The target is coiled-coil-helix-coiled-coil-helix domain-containing protein 7 from an insect-group (Hexapoda) source, possibly one domain of it: MKEDSDERLKRPPHQTNAFKNPCAKEEAMSYKCLDENNFDREKCAIYFANYTKCQEFWTKIRAERRAKGIKPYLPFPEERERIKAEYMKSKEK

The binder was a nanobody, and this was the first working design: EVQLVESGGGLVQAGDSLRLSCTASGRISVYDNVAWFRQAPGKEREFVSVISWDVGVTDYADSVRGRFSISADSAKNTVYLQMNSLKPEDTAVYYCAVISFFVVDYRGAKGEYAHWGQGTQVTVSS

Folding the sequences together gives this model.
């Protein structure tokens, strides 16, 4: 019996934090910092800034795809690594 | 590609100060962080300090907090590390790095999303 057949009939779980939140790791790092430092927000400011930068980046990507009619507006997780790599290449110029 | 040149290292006595500079040859993105790492002989490279390029928020390793200060001068495309009250255990090659925003663990940053300089030697004699 194939376990995958039942999952193949379902839509990808768009509702998982990682699937719908491209900055889930950045968010988790900010919470980890707070937990490790007795909720000292100033000591963790760099992680909050990183999370904000991540959100701004993907908001820009979503807006671009929406303007072009490319769905899903938030890329699937597999495509996100390619998009990050393309960003790194473009800024090398 | 961004190229980084560290300078300002040297031989000093315990208790002395030094200021390191890291100058980038290309544009540093508002999404990037700039960090200092160091590697003592026979040890792994360890995090020292980081600054957010656009906002200027900082972080430090506990071993240097209160003694070292990181800053940026965007007009000169340069990041500085002011090292005060130096100790022999601060002896190391100091590297700067530009670390992309999507490197979530910047303290352990390695691999393809960080650009490294060649390093500058700091030696603190007792």
């Amino acid at each position: 019996m194939k376990e995958d057949s039942d999952e193949r009939l379902k839509r990808p779980p768009h509702q998982t934090n990682a699937f719908k939140n491209p900055c889930a790791k950045e968010e988790a790092m900010s919470y980890k910092c707070l937990d490790e430092n007795n909720f000292d927000r100033e000591k963790c400011a760099i992680y909050f800034a990183n999370y904000t930068k991540c959100q701004e980046f993907w908001t820009k990507i979503r807006a671009e795809r929406r303007a072009k009619g490319i769905k899903p507006y938030l890329p699937f997780p597999e495509e996100r690594e390619r998009i990050k790599a393309e960003y790194m290449k473009s800024k090398e110029k | 590609e961004v190229q980084l040149v560290e300078s300002g290292g040297g031989l000093v006595q315990a208790g002395d100060s030094l200021r390191l500079s890291c100058t980038a040859s290309g544009r540093i993105s508002v999404y990037d962080n700039v960090a200092w790492f160091r590697q003592a002989p026979g040890k792994e490279r360890e995090f020292v300090s980081v600054i957010s390029w656009d906002v200027g928020v900082t972080d430090y390793a506990d071993s240097v907090r209160g003694r070292f200060s990181i800053s940026a001068d965007s007009a000169k495309n340069t990041v500085y590390l002011q090292m005060n009250s130096l100790k022999p255990e601060d002896t190391a090659v100091y590297y700067c790095a530009v670390i992309s925003f999507f490197v979530v663990d910047y303290r352990g940053a390695k691999g393809e999303y960080a650009h490294w300089g060649q390093g500058t030697q700091v030696t603190v004699s007792s």

Numbering runs sequentially along each chain, not by an antibody scheme. All structures and binding effects here were computed by a model; nothing was measured.

The site lay on the target's helices. It mixed a greasy surface (M29, A45, I46, Y47, F57, M88) with many lysines (K25, K43, K53, K84, K91) and a few acids, among them E26 and E92. In the starting model, the binder's CDR1 and CDR2 placed D32 against target K91 and D54 against K53, while V50 and V57 covered I46. CDR3 laid F101, F102, V104 and Y106 across the helices.

Each candidate below was built on the working design of that moment.

## Candidate 1: T58M + F102T

In CDR2, T58 had no steady target contact. In CDR3, F102 packed against target K84 and M88. With both substitutions, predicted binding was reduced, so the working design stayed as it was. M58 still found no partner, and T102 kept only K84. The D32 salt bridge to K91 also disappeared. Threonine's smaller, non-aromatic side chain probably covered less of the surface, though the pair was not separated.

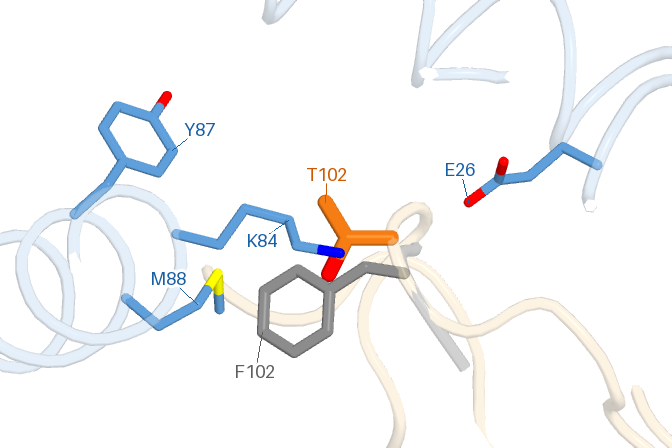
F102T beside target residues E26, K84, Y87 and M88, with the old side chain in gray, the new one in orange and the target in blue. Throughout, dashed lines are the polar contacts of just the one model drawn; some don't hold up in repeat predictions, and the text doesn't count them.

## Candidate 2: S52N + Y106V

S52, in CDR2, hydrogen-bonded to target K53. Y106, in CDR3, packed on I46 and Y47. Predicted binding was improved, and both substitutions entered the working design. The binder settled in a shifted pose: N52 now touched I46, V106 covered I46, Y47 and N50, and S100 gained hydrogen bonds to K91 and E92. A compact, nonpolar valine plausibly suits the I46 patch, but the gain belongs to the pair.

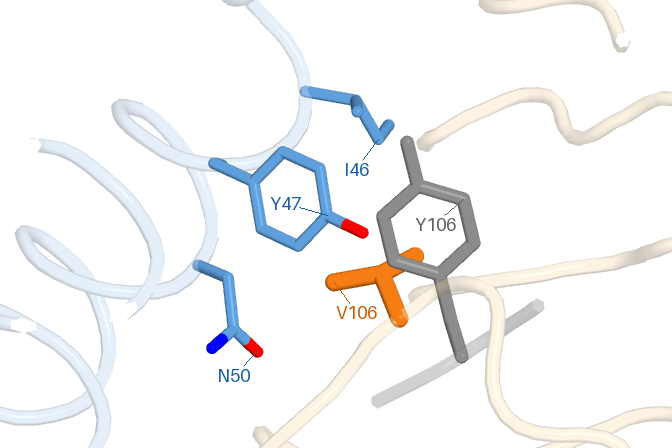
Y106V beside target residues I46, Y47 and N50.

## Candidate 3: V55I + F101K

V55 in CDR2 made only slight contact with target A49. F101 in CDR3 was far busier, lying against K53, F57, K84, Y87 and M88. The modelled interface deteriorated with this pair, and neither substitution was kept. I55 sat much as V55 had, but K101 retained only M88, and D32 lost its salt bridge to K91. A likely reason is that a positive charge replaced an aromatic ring in a neighborhood already rich in lysines.

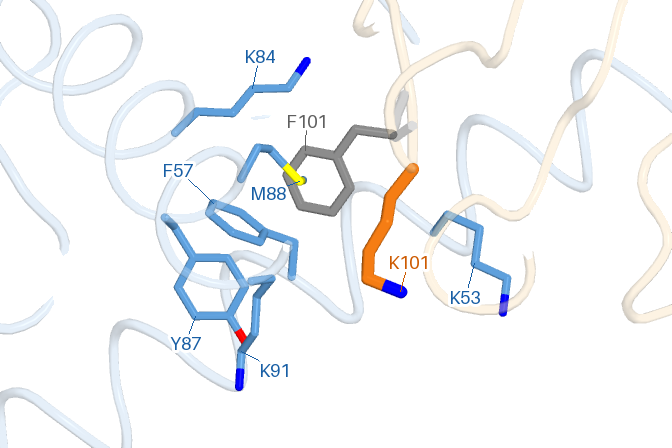
F101K beside target residues K53, F57, K84, Y87, M88 and K91.

## Candidate 4: V57L

V57, in CDR2, packed on target A45 and I46. Leucine is also nonpolar, but a little larger. This single substitution improved predicted binding and joined the working design. L57 touched the same two residues, while D62 in the framework formed a salt bridge with K43. The extra bulk may have filled the greasy contact better.

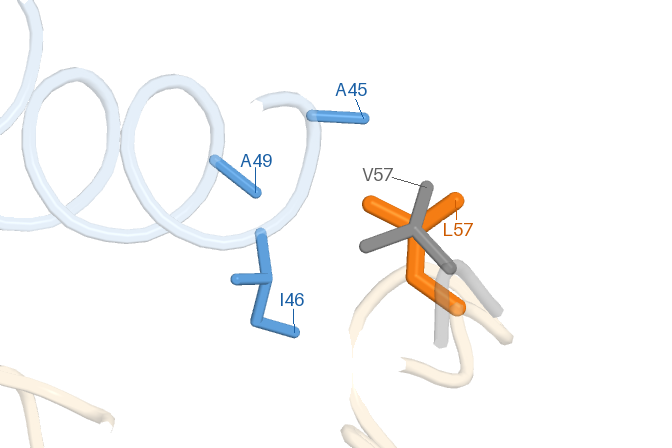
V57L beside target residues A45, I46 and A49.

## Candidate 5: V30Y

V30, in CDR1, grazed target K91 and E92. Putting tyrosine there brought a large drop in predicted binding, so V30 remained. Y30 made equally slight contact, now with K91 and K93. The contacts say little about why; the much larger side chain may simply have been hard to accommodate.

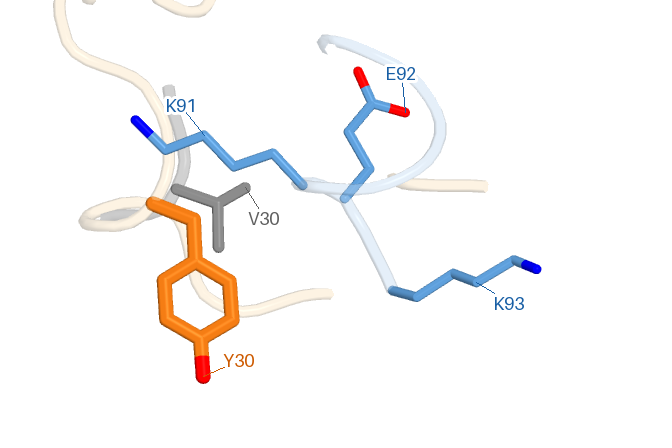
V30Y beside target residues K91, E92 and K93.

## Candidate 6: R27E

R27 sat at the edge of CDR1, near target K93 but hardly touching it. The substitution reversed its charge. Predicted binding was essentially unchanged, and the working design kept R27. E27 had no steady contact of its own, which fits a position where charge had little to act on.

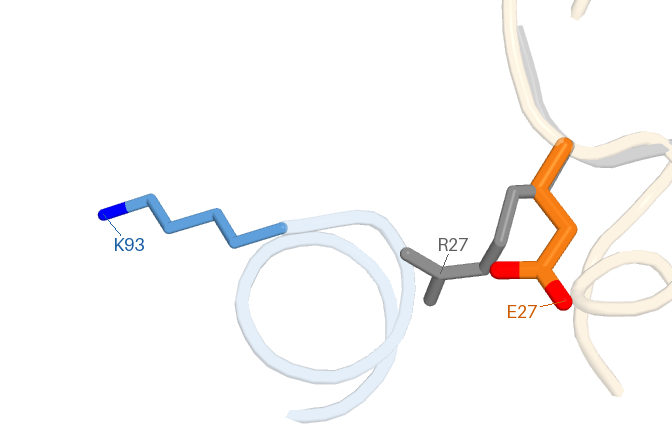
R27E beside target residue K93.

## Candidate 7: D32Q

D32, in CDR1, held a salt bridge with target K91. Glutamine is polar but carries no charge. Predicted binding was greatly reduced, and D32 stayed. Q32 only brushed K53, and the S100 hydrogen bonds to K91 and E92 were lost too, although Y31 gained one to E92. Losing the negative charge beside lysines is the simplest explanation.

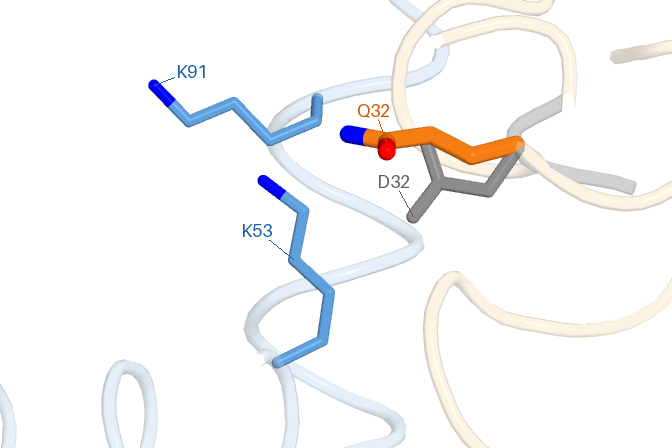
D32Q beside target residues K53 and K91.

## Candidate 8: D32H

The same aspartate, with the same K91 salt bridge, was next replaced by histidine. Again the modelled interface deteriorated sharply, and the substitution was dropped. H32 did pack on target K53, but the K91 salt bridge was gone, as was the one between D62 and K43. Contact alone apparently could not replace the acid's charge.

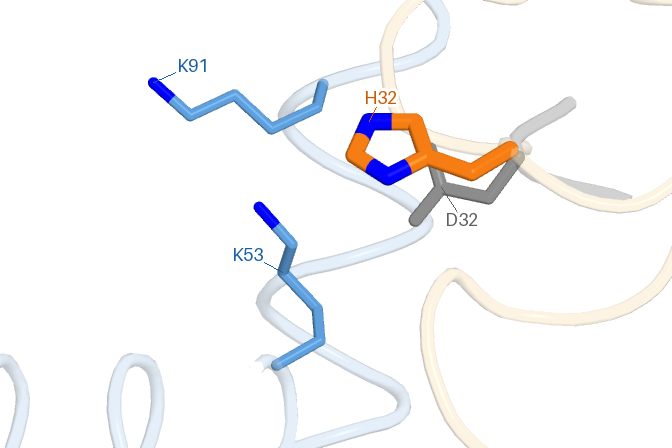
D32H beside target residues K53 and K91.

## Candidate 9: V30L + V106Y

V30 still grazed target K91 and E92, while V106 packed on I46, Y47 and N50. The second substitution restored the starting design's tyrosine. Predicted binding was much reduced, and both valines stayed. L30 and Y106 touched the same residues as their predecessors. There were new hydrogen bonds from D59 and R107 to Y47, but S100 lost its contacts with E92. The contacts do not settle the matter, and the pair leaves the blame unassigned.

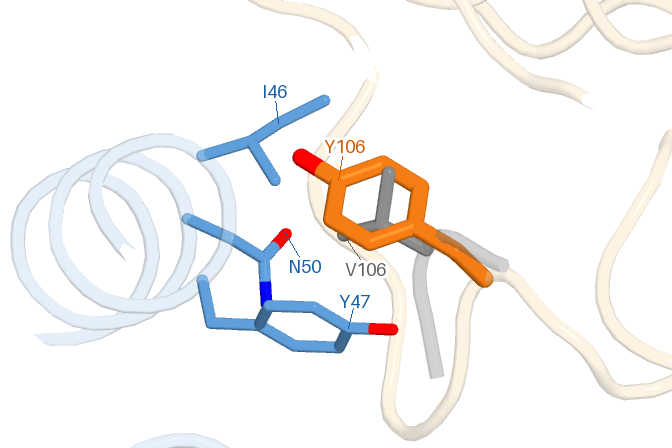
V106Y beside target residues I46, Y47 and N50.

## Candidate 10: R27Y

R27, with its faint touch on target K93, was tried again, this time as tyrosine. The model predicted a large loss of binding, and R27 was retained. Y27 actually packed on E92 and K93, yet the S100 hydrogen bonds to K91 and E92 vanished, along with the D62 salt bridge to K43. Since R27E had been neutral, loss of arginine's charge is an unlikely cause; the bulky ring may have disturbed its surroundings.

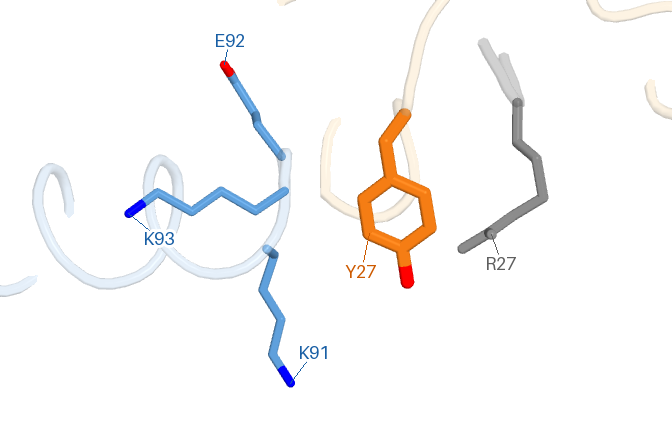
R27Y beside target residues K91, E92 and K93, with the old binder laid onto the new pose.

## Candidate 11: R27Y + V106Q

Here the R27 substitution returned, joined by one at V106, which packed on target I46, Y47 and N50. Predicted binding again fell far below that of the working design, which was left alone. The pose shifted: Y27 lay on E92, Q106 only skimmed Y47, and the salt bridges of D32 and D62 were lost. A polar side chain seems poorly matched to the I46 patch, but R27Y had already done badly alone, so Q106's share is unknown.

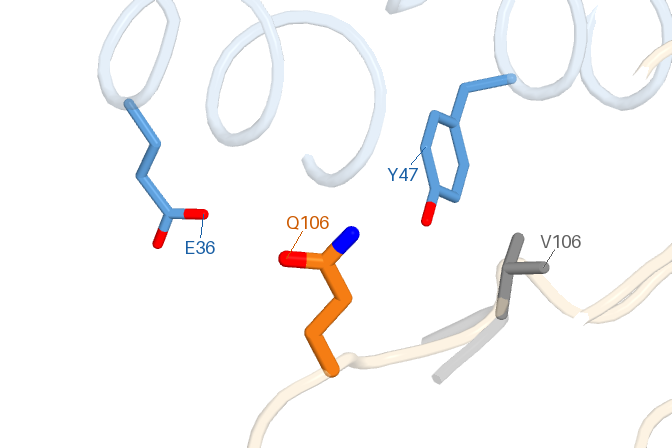
V106Q beside target residues E36 and Y47, with the old binder laid onto the new pose.

## Candidate 12: D59S

D59, in CDR2, packed on target I46. Serine is smaller and uncharged. Predicted binding was reduced, though not drastically, and D59 remained. S59 still packed on I46, so the listed contacts do not explain the loss; a missing negative charge near the site's lysines may have contributed.

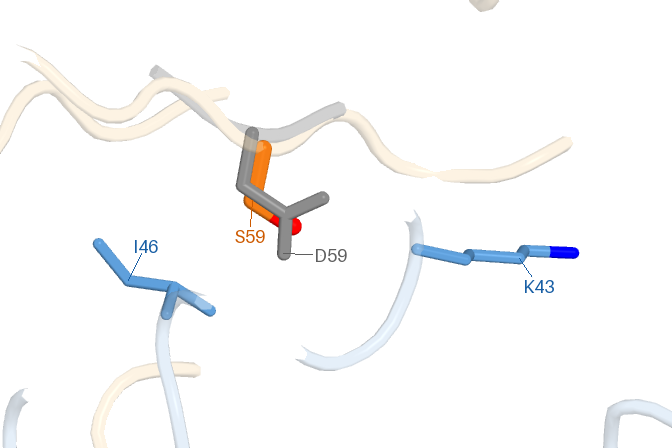
D59S beside target residues K43 and I46.

## Candidate 13: D32N + L57Q

D32 made its salt bridge with target K91, and L57 covered A45 and I46. The pair weakened predicted binding severely, and neither substitution was adopted. N32 packed on K53 without a salt bridge, while Q57 kept A45 but lost I46. One substitution removed charge and the other removed greasy surface; either could have hurt, and their shares were not separated.

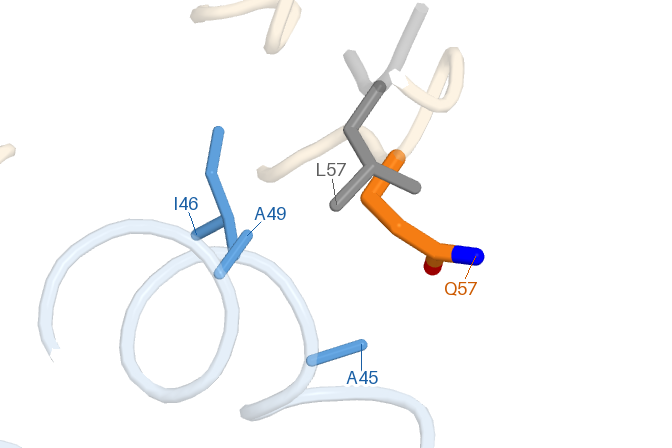
L57Q beside target residues A45, I46 and A49.

## Candidate 14: D105F

D105, in CDR3, packed on target M29 and hydrogen-bonded to Y47. Phenylalanine exchanged a small acid for a large ring. Predicted binding collapsed, and D105 was kept. The model could not place this candidate reliably, so there were no new contacts to interpret. Phenylalanine cannot supply the aspartate's side-chain hydrogen bonding, which may be part of the story.

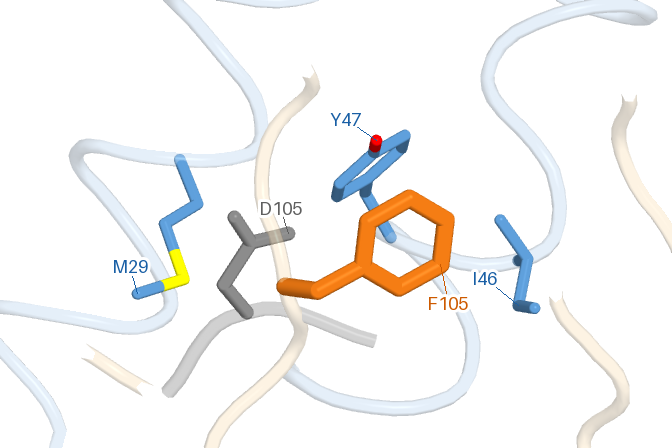
D105F beside target residues M29, I46 and Y47.

## Candidate 15: D32R

D32, still paired with target K91, was now given the opposite charge. The modelled interface deteriorated greatly, and the aspartate stayed. R32 had no steady target contact, and the salt bridges of D54 with K53 and D62 with K43 were also lost. Repulsion between arginine and the nearby lysines is a reasonable inference.

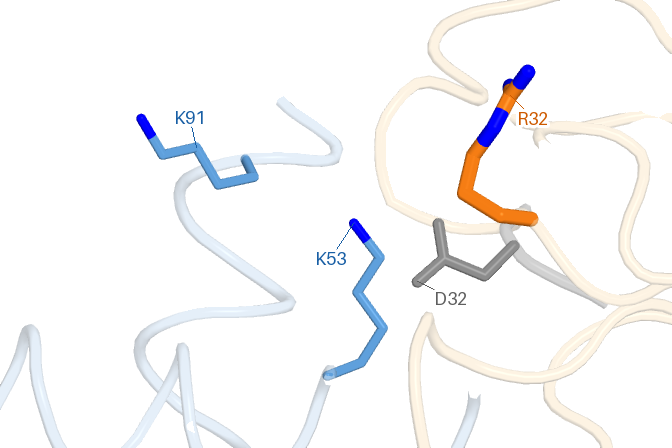
D32R beside target residues K53 and K91.

## Candidate 16: Y31R + F102Y

Y31, in CDR1, packed on target E92. F102 by now packed on E26, K53, C54, F57 and K84, with a backbone hydrogen bond to K84. Predicted binding was much lower with both substitutions, and neither was kept. Y102 preserved all those contacts and added a hydrogen bond to W58. R31, however, only grazed K53, and D32 and D54 lost their salt bridges. Arginine's added charge near lysines may have hurt, but the pair does not prove it.

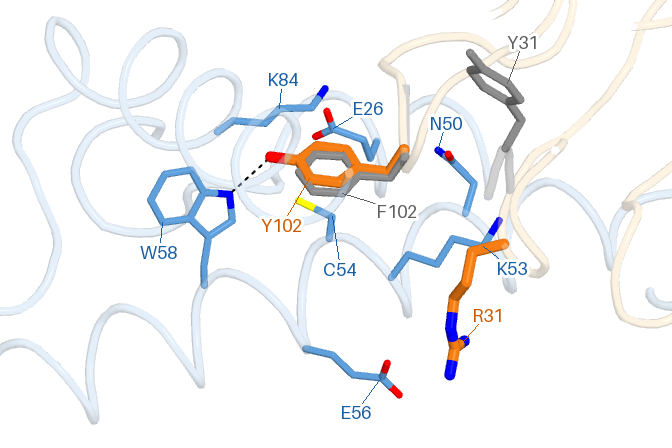
Y31R + F102Y beside target residues E26, N50, K53, C54, E56, W58 and K84.

## Candidate 17: F102M

F102, with the same broad set of target contacts, was then changed alone to methionine, which is nonpolar but not aromatic. Predicted binding was greatly reduced, so F102 stayed. M102 packed on F57, K84 and M88 but lost E26, K53, C54 and the backbone hydrogen bond to K84. Flexible greasy bulk seems to have been a poor substitute for the ring.

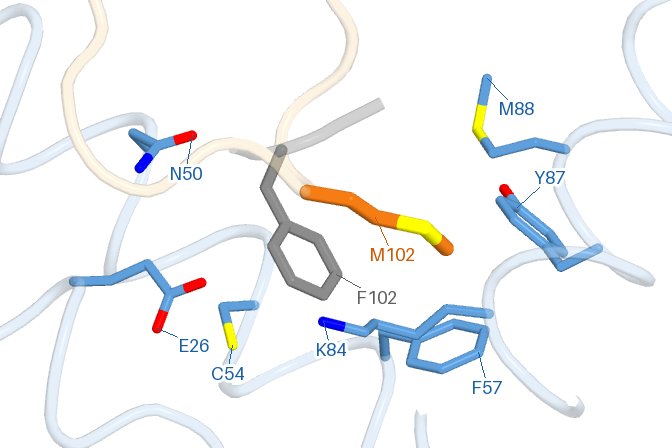
F102M beside target residues E26, N50, C54, F57, K84, Y87 and M88.

## Candidate 18: V103A

V103, in CDR3, met target N50 through a backbone hydrogen bond. Alanine trims the side chain. Predicted binding was improved, and V103A became part of the working design. A103 kept the backbone bond, D32 now reached K53 as well as K91, and F101 packed on K91. The smaller side chain may have let its neighbors settle better.

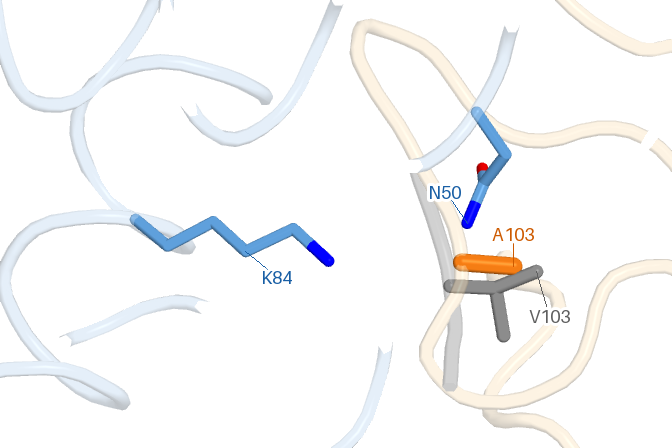
V103A beside target residues N50 and K84.

## Candidate 19: F102Q

F102 still spanned target E26, K53, C54, F57 and K84. Glutamine is polar and lacks a ring. The model predicted a large loss of binding, and the substitution was rejected. Q102 touched only C54, and V106 lost its packing on I46. F101 picked up K84, evidently too little to compensate for the missing aromatic surface.

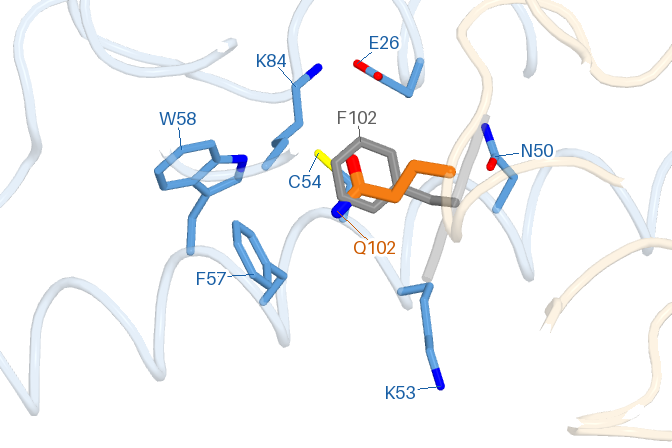
F102Q beside target residues E26, N50, K53, C54, F57, W58 and K84.

## The design that remained

The best design carried S52N, V57L, V103A and Y106V, and its predicted binding was far better than the start's: EVQLVESGGGLVQAGDSLRLSCTASGRISVYDNVAWFRQAPGKEREFVSVINWDVGLTDYADSVRGRFSISADSAKNTVYLQMNSLKPEDTAVYYCAVISFFAVDVRGAKGEYAHWGQGTQVTVSS

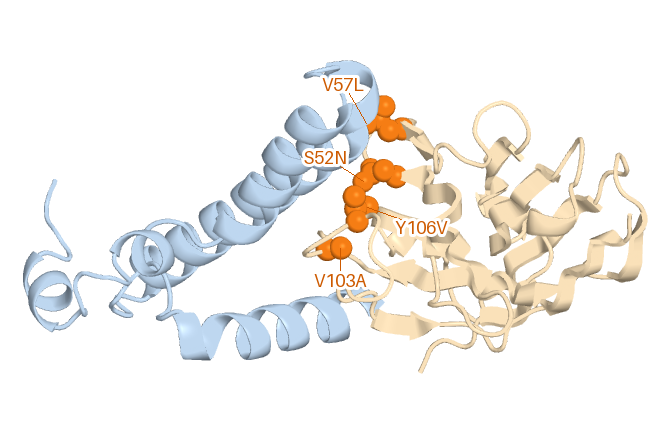
The whole final complex, with the target in pale blue, the binder in pale orange, and S52N, V57L, V103A and Y106V as orange spheres.

## What this target wants from a binder

The predictions favor an acid at binder position 32, facing target K53 and K91. Glutamine, histidine and arginine each did much worse alone, and asparagine did so in a pair. D54, also paired with K53, was never varied. D59 and D105 are best kept too, on the evidence of one substitution each.

Position 102 favors phenylalanine, spread over the target's F57, C54 and K84 region. Methionine and glutamine failed alone, and threonine failed in a pair; tyrosine's own effect remains unknown. F101 looks similarly useful, though lysine was tested there only alongside another change.

Against A45 and I46, position 57 favors leucine over valine. Valine at 106 looks suitable, but every test there was paired. Alanine is favored at 103, where the backbone makes the contact.

At the CDR1 edge, tyrosine is best avoided at 27 and 30, even though position 27 tolerated a charge reversal. Overall, the predictions favor acids facing the lysines, aromatic rings in CDR3 and compact nonpolar side chains over I46, and they caution against adding positive charge near the lysines.